A protein surface that mixes carboxylates, exposed backbone and small hydrophobic patches poses a chemical problem: a binder must cover the nonpolar groups while replacing the water it strips from the polar ones. The target here, a carboxypeptidase regulatory-like domain-containing protein from Oxalobacteraceae, presents such a surface to a 125-residue nanobody. All structures and outcomes described are computed, not measured by experiment.

The target sequence is: MQIPVAGAAPSEVTSGQATYISGGVGSDEAAEMKSMASRYALEVVSVVKTEPREEYTADFRILIRDKTGKTVVDAVSEGPFFLANLPDGSYQVEAIQNDLRKLQRVLIKKGTHQRLVFVWPR

The starting nanobody sequence is: QVQLQESGGGTVQPGGSLKLSCSAAPELARRLNFVGWFRQAPGQEREFVAGISLLAGRTYYADSVKGRFTISRDNAMNAVYLQMNSVKAEDTAVYYCAAARSFTGRFPEDSFDYWGQGTQVTVSS

Predicted starting complex, target first:
């Protein structure tokens, strides 16, 4: 059976001064997201603990707040990869899947790339 | 008891339509990330038909049903629907609802954690 793929290809979204794209379901889309990651200041990767090793997992909510607590991104990641450009500054990145919430902090600076991995239980 | 329940099966003429439903108890529904439909005809392996991610609503279809079947969700009702249009004799099967706690982009049976009992769809002239 062919791996079913439906719906529109992922497209970049602009929200205020943030731009972001998500995707990576299936091998072709995952390779595309990996090839684009260096063009974005922030790469968020979502994985689930499985045996024998972690697997990419999709369909999670992401909330990014600046240092004042203002939400600058509120999005659903369609795939395991969420890539974003943001103005320089400190941010809290919250990921939500299956009523679990995980929080990480990140410093965004022009010319750097930050990679966050969120690990979910099975 | 944690379980999925299907409904809507029955007999339909070729070219007709039928709508299947899949529901989960609220406690289970809160932990689900992806819901799909499988089908199994006599003497054949169970095959993926369609699926939907529960937050993004992204849909996936087997080639054999594209353009004829539509999967949709109602998160308020904790339900997923399979609208079957332009049905063919080849669509005769037991249809199973299946759900995964973590959607990994893979559709073999072992990627799904919970299964319904199945509902028969019979396409007969």
């Amino acid at each position: 059976m062919q791996i079913p793929v439906a719906g529109a290809a992922p497209s970049e979204v602009t929200s205020g001064q943030a731009t972001y794209i998500s995707g990576g379901v299936g091998s072709d889309e995952a390779a595309e997201m990996k090839s684009m990651a260096s063009r974005y200041a922030l790469e968020v990767v979502s994985v689930v603990k499985t045996e024998p090793r972690e697997e990419y997992t999709a369909d999670f909510r992401i909330l990014i707040r600046d240092k004042t607590g203002k939400t600058v991104v509120d999005a659903v990641s369609e795939g395991p990869f969420f890539l974003a450009n943001l103005p320089d500054g400190s941010y809290q990145v919250e990921a939500i899947q299956n009523d679990l919430r995980k929080l990480q902090r990140v410093l965004i600076k022009k010319g750097t790339h930050q990679r966050l991995v969120f690990v979910w239980p099975r | 008891q944690v379980q999925l329940q299907e409904s809507g099966g029955g007999t339909v003429q070729p070219g007709g339509s039928l709508k299947l439903s899949c529901s989960a108890a609220p406690e289970l529904a809160r932990r689900l990330n992806f819901v799909g439909w499988f089908r199994q005809a006599p003497g054949q392996e169970r095959e993926f038909v369609a699926g939907i991610s529960l937050l993004a609503g992204r849909t996936y279809y087997a080639d054999s049903v594209k353009g004829r079947f539509t999967i949709s969700r109602d998160n308020a009702m904790n339900a997923v629907y399979l609208q079957m249009n332009s049905v063919k004799a080849e669509d005769t099967a037991v249809y199973y609802c299946a759900a995964a706690r973590s959607f990994t982009g893979r559709f073999p049976e072992d990627s799904f954690d919970y299964w319904g009992q199945g509902t028969q769809v019979t396409v007969s002239s």

Residues are numbered sequentially along each chain, not by an antibody scheme. Each round modifies the working design, the best so far, and is compared with it.

The first round combines Asn33→Arg in CDR1 with Leu54→Lys in CDR2. Asn33 hydrogen-bonds to the side chain and backbone of target Asp59, which the backbone of Leu54 also engages. After these substitutions, the predicted affinity is lower. Lys54 keeps the backbone bond, but Arg33 lies against target Gln97 and Asn98, bonding to the latter. Leaving Asp59 may be the cost, although neither substitution is tested alone.

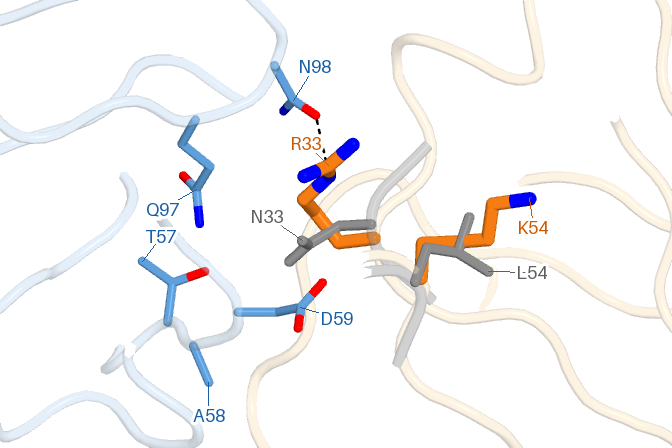
Asn33→Arg and Leu54→Lys, with old side chains in gray, new ones in orange, and target residues including Asp59, Gln97 and Asn98 in blue. Dashes in these pictures mark polar contacts in a single prediction; the text follows the consensus of the predictions, so the two can differ.

The second round makes Ala56→Met in CDR2, where alanine rests against target Glu78 and bonds through its backbone to Asp59. When this is modeled, the complex is greatly destabilized. No reliable binding arrangement emerges, perhaps because the loop sits too close to the target to admit a long side chain.

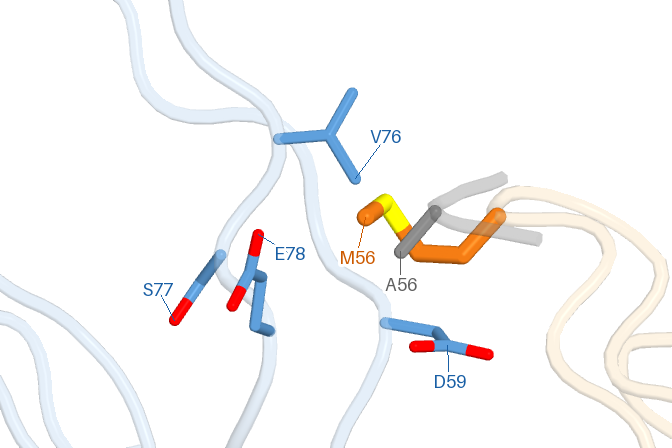
Ala56→Met beside target Asp59, Val76, Ser77 and Glu78.

The third round introduces Phe103→Gly in CDR3. The phenylalanine contacts target Val25, and its backbone hydrogen-bonds to Thr57 and Ala58. The computed change in binding is a large decrease. Gly103 only grazes the target, and although new contacts appear elsewhere, binder Asn33, Ser53 and Leu54 lose interactions with target Asp59. The phenylalanine probably supplies both nonpolar surface and a restraint on the backbone that flexible glycine cannot.

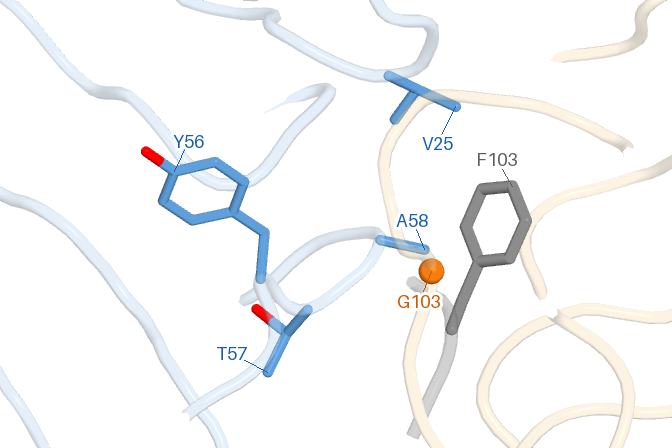
Phe103→Gly with target Val25, Tyr56, Thr57 and Ala58.

The fourth round, Ala56→His, returns to the alanine adjoining target Asp59 and Glu78. Given this substitution, binding is expected to be greatly diminished. As with methionine, the nanobody cannot be placed with confidence. That two chemically different, larger residues behave alike suggests a limit on size.

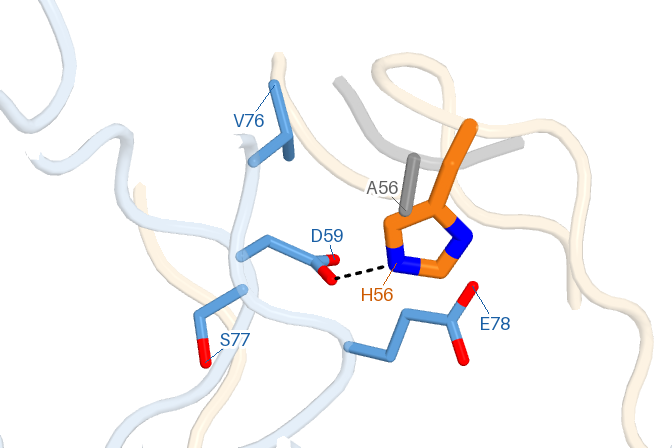
Ala56→His near target Asp59, Val76 and Glu78.

In the fifth round, Arg58→Trp replaces a CDR2 residue that forms a salt bridge with target Glu29. The complex is predicted to form much less readily, and its geometry becomes uncertain. Tryptophan cannot pair with a carboxylate as arginine does, and its rigid bulk may add to the penalty.

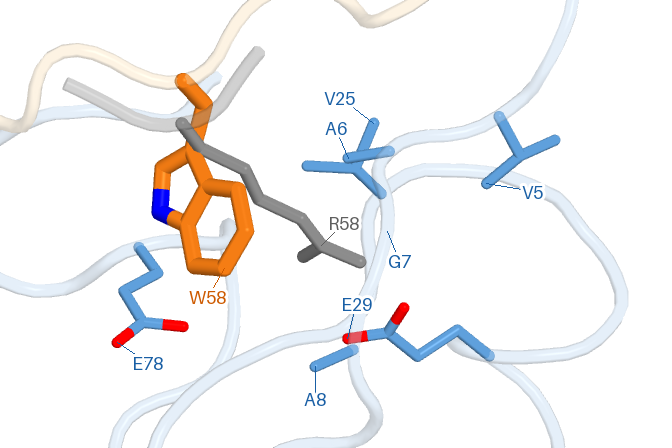
Arg58→Trp among target Val5, Val25, Glu29 and Glu78.

The sixth round pairs Ser53→Pro with Tyr60→Val in CDR2. Ser53 hydrogen-bonds to target Asp59, while Tyr60 leans on target Val25. Predicted binding falls far below that of the working design, with no dependable structure to inspect. Proline lacks a hydrogen-bond donor and valine lacks the reach of tyrosine, so either or both could be responsible.

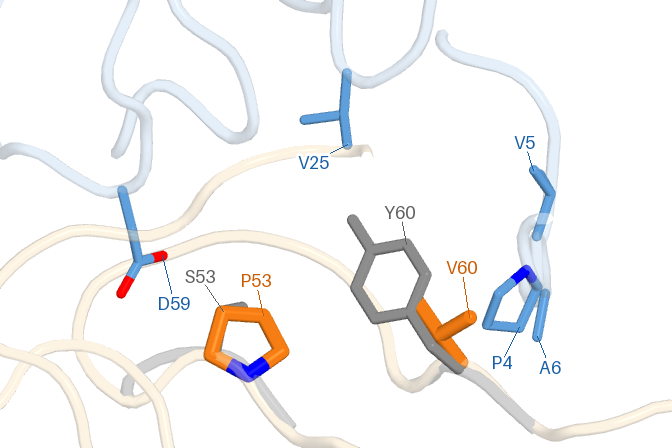
Ser53→Pro and Tyr60→Val, laid onto the earlier design's pose, with target Pro4, Val25 and Asp59.

The seventh round makes Thr59→Phe at a CDR2 position that only brushes target Ala6. Afterward, the computed affinity is lower. Phe59 finds no lasting partner, and binder Arg58 exchanges its salt bridge with target Glu29 for contact with Glu78, suggesting an indirect cost. The starting sequence remains the working design.

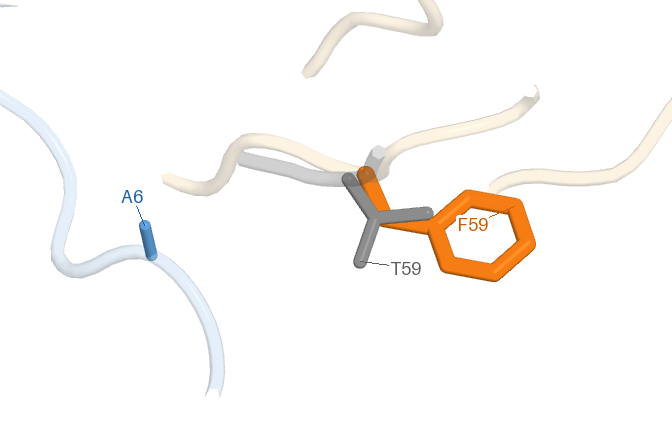
Thr59→Phe and target Ala6.

The eighth round combines Ser102→Arg and Arg106→Ser in CDR3. Ser102 touches target Val48, and Arg106 forms a salt bridge with target Glu55. When the pair is modeled, the complex is stabilized, and both are carried forward. Arg102 lies against target Val48 and Trp120 and hydrogen-bonds to Gln97 and the backbone of Pro121. Ser106 has no persistent contact, while binder Asn33 gains a bond to target Gln97. Arginine's aliphatic stem and polar tip plausibly suit this mixed patch well enough to outweigh the lost salt bridge, but the gain can be assigned only to the pair.

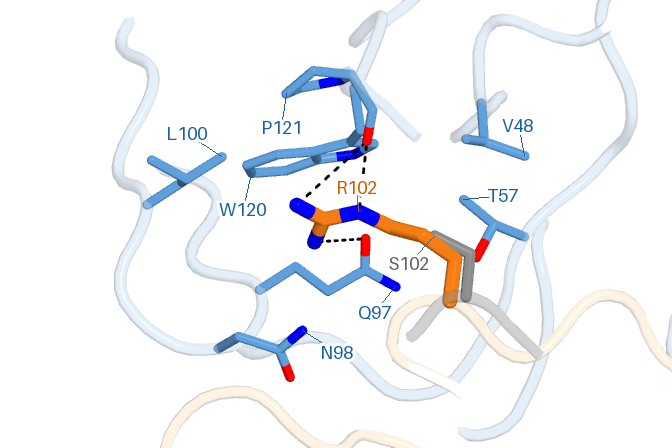
Ser102→Arg with target Val48, Gln97, Trp120 and Pro121.

The ninth round introduces Leu32→Tyr in CDR1, where leucine makes only glancing contact with target Asn98. The predicted change in binding is an increase, and Tyr32 joins the working design. Its contact is just as marginal, so direct interactions do not explain the result. Elsewhere, binder Asn33 trades bonds to the side chains of target Asp59 and Gln97 for a bond to the backbone of Ala58, and binder Arg102 settles against Gln97. Tyrosine may therefore act by adjusting the loops.

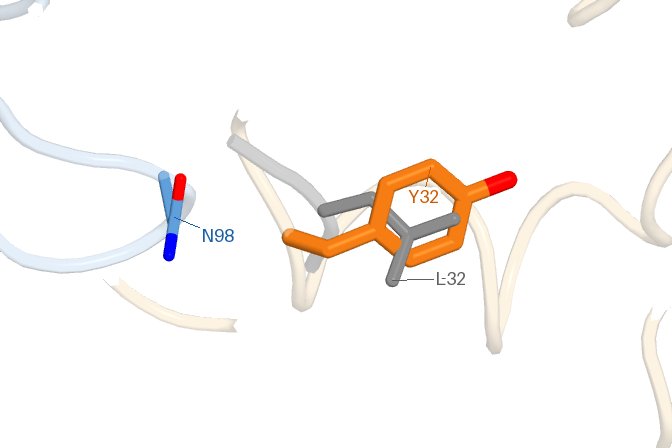
Leu32→Tyr beside target Asn98.

The tenth round applies Ser53→Ile to the serine that touches and hydrogen-bonds to target Asp59. Given this change, the model expects greatly diminished binding. Ile53 still touches Asp59 but cannot bond to it. Despite gains elsewhere, binder Leu55 loses its packing against that aspartate, and binder Tyr60 leaves target Val25. Covering a carboxylate with a branched hydrocarbon probably removes water without compensation.

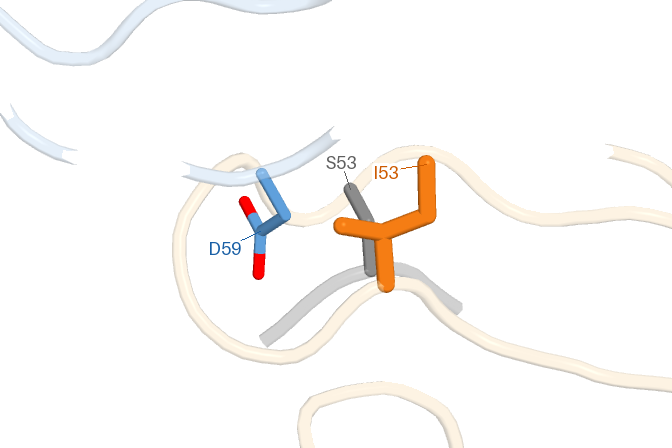
Ser53→Ile next to target Asp59.

The eleventh round makes Gly105→Ala in CDR3, where glycine scarcely reaches target Val25. The complex is expected to form less readily, even though Ala105 now packs against Val25. The contacts do not account for this; possibly the loop needs a backbone conformation more accessible to glycine.

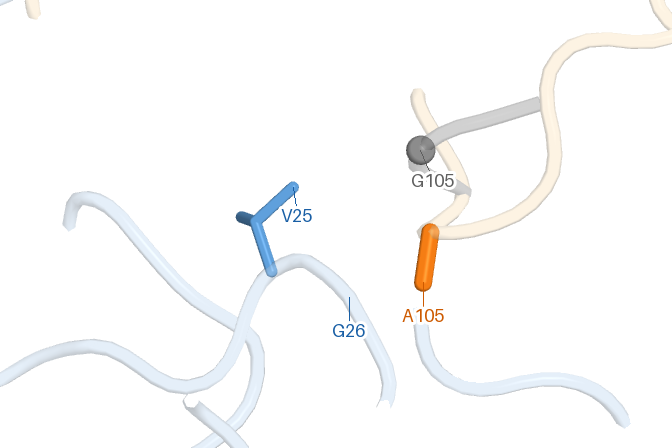
Gly105→Ala with target Val25 and Gly26.

The twelfth round joins the reversion Tyr32→Leu to Arg102→Tyr. Tyr32 skims target Asn98, whereas Arg102 contacts target Val48, Gln97, Trp120 and Pro121. Modeled binding is down relative to the working design. Leu32 remains peripheral. Tyr102 preserves the packing and the Pro121 backbone bond and reaches target Thr57, but does not hydrogen-bond to Gln97, and binder Phe103 loses its backbone bond to Thr57. Because the reversion undoes an earlier gain, the decline cannot be pinned on Tyr102.

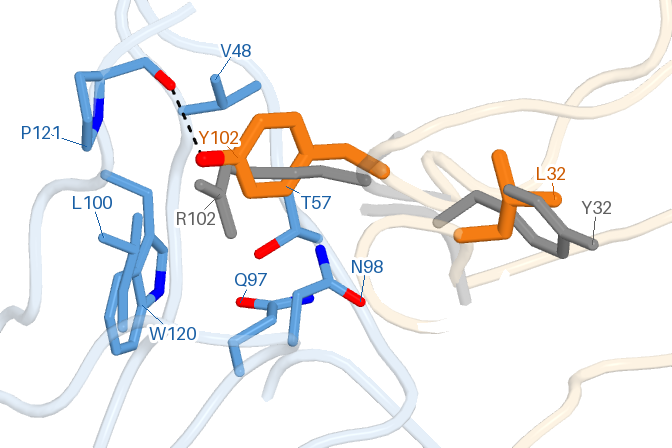
Arg102→Tyr and Tyr32→Leu with target Val48, Thr57, Gln97, Asn98 and Trp120.

The thirteenth round combines Asn33→Ile and Leu55→Ala. Asn33 bonds to the target backbone at Ala58 and Asp59, and Leu55 spans target Asp59, Phe60, Arg61 and Val76. After these substitutions, the predicted affinity is much lower. Ile33 merely rests on target Gln97, Ala55 retains only its backbone bond to Asp59, and binder Arg101 and Arg102 also lose contacts. Lost polar and nonpolar interactions probably both contribute, in unknown proportions.

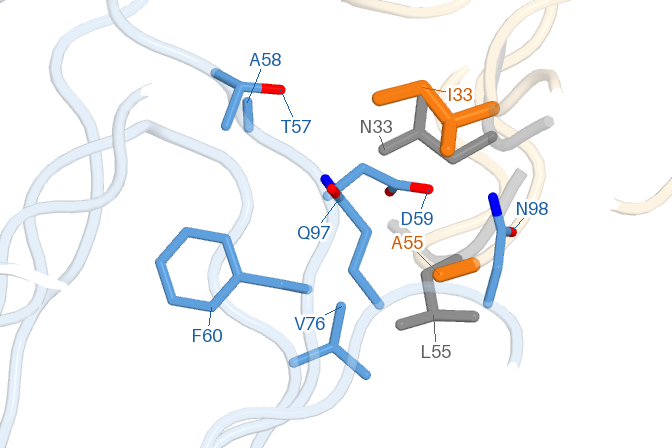
Asn33→Ile and Leu55→Ala among target Ala58, Asp59, Phe60, Val76 and Gln97.

The fourteenth round, Ser53→Lys, again replaces the hydroxyl bonded to target Asp59. In the model, the complex is destabilized. Lys53 runs along Asp59 to target Glu78, forming a salt bridge and bonding to its backbone. Binder Arg58 switches from target Glu29 to Glu78, and binder Tyr60 and Phe103 lose target Val25. The new charge pairing may explain why lysine costs less than isoleucine, while serine's short donor still fits better.

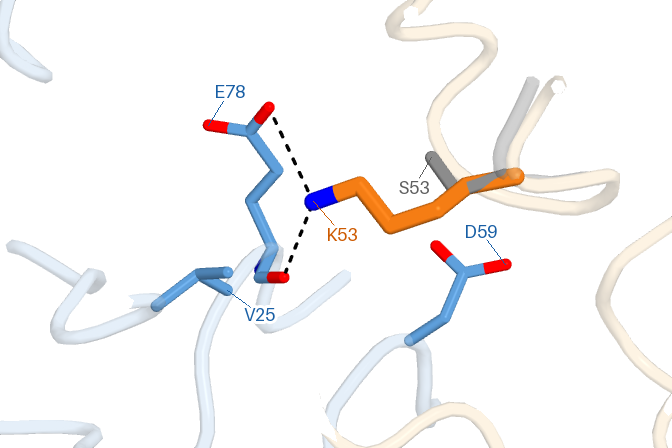
Ser53→Lys with target Val25, Asp59 and Glu78.

The fifteenth round pairs Arg31→Phe with Asn33→Ser in CDR1. The backbone of Arg31 bonds to target Asn98, and Asn33 engages the target backbone at Ala58 and Asp59. The computed change in binding is a decrease. Both new residues make only faint contact, and binder Leu55 and Arg102 lose packing against target Arg61 and Gln97, respectively. Serine may be too short to stand in for asparagine, though Phe31 could also be responsible.

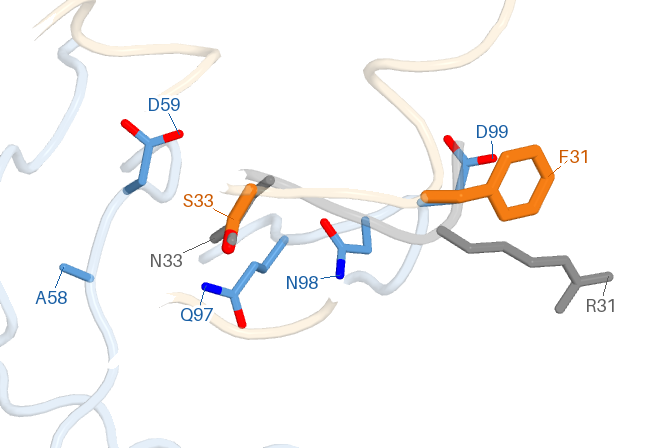
Arg31→Phe and Asn33→Ser near target Ala58, Asp59, Asn98 and Asp99.

The best design overall carries Leu32→Tyr, Ser102→Arg and Arg106→Ser. Its interface is modeled with confidence, and its predicted binding is far better than that of the starting nanobody.

Its sequence is: QVQLQESGGGTVQPGGSLKLSCSAAPELARRYNFVGWFRQAPGQEREFVAGISLLAGRTYYADSVKGRFTISRDNAMNAVYLQMNSVKAEDTAVYYCAAARRFTGSFPEDSFDYWGQGTQVTVSS

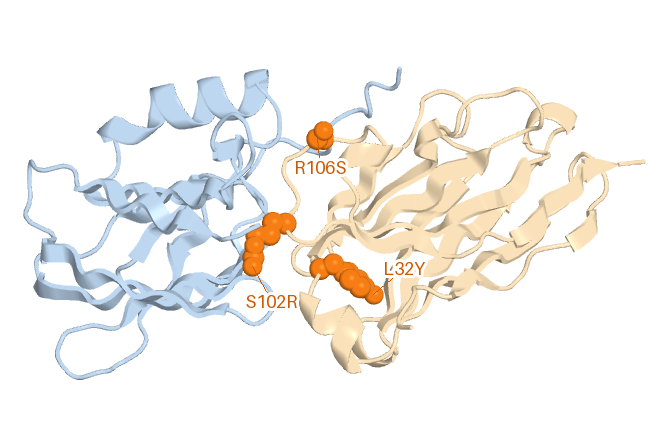
The whole final complex, with the target in pale blue, the binder in pale orange and the side chains that differ from the start as orange spheres.

The predictions favor a binder that surrounds target Asp59 with hydrogen-bond donors, supplied by a small hydroxyl side chain at position 53 and the backbone of positions 54 to 56, while Asn33 engages the nearby target backbone. Around this center they favor a hydrophobic Leu55 reaching target Phe60 and Val76, a small Ala56, a cationic Arg58 facing target Glu29, and aromatic Tyr60 and Phe103 against target Val25. They also favor tyrosine at 32 and, together with Ser106, a long, donor-tipped Arg102 across target Val48, Gln97 and Trp120. The preferences at binder positions 33, 55, 60, 102 and 106 rest on paired substitutions and are less certain. The predictions disfavor bulk at binder positions 53, 56 and 59, tryptophan at 58, glycine at 103 and even a methyl group at 105; an added contact seems worth little if it disturbs those already in place.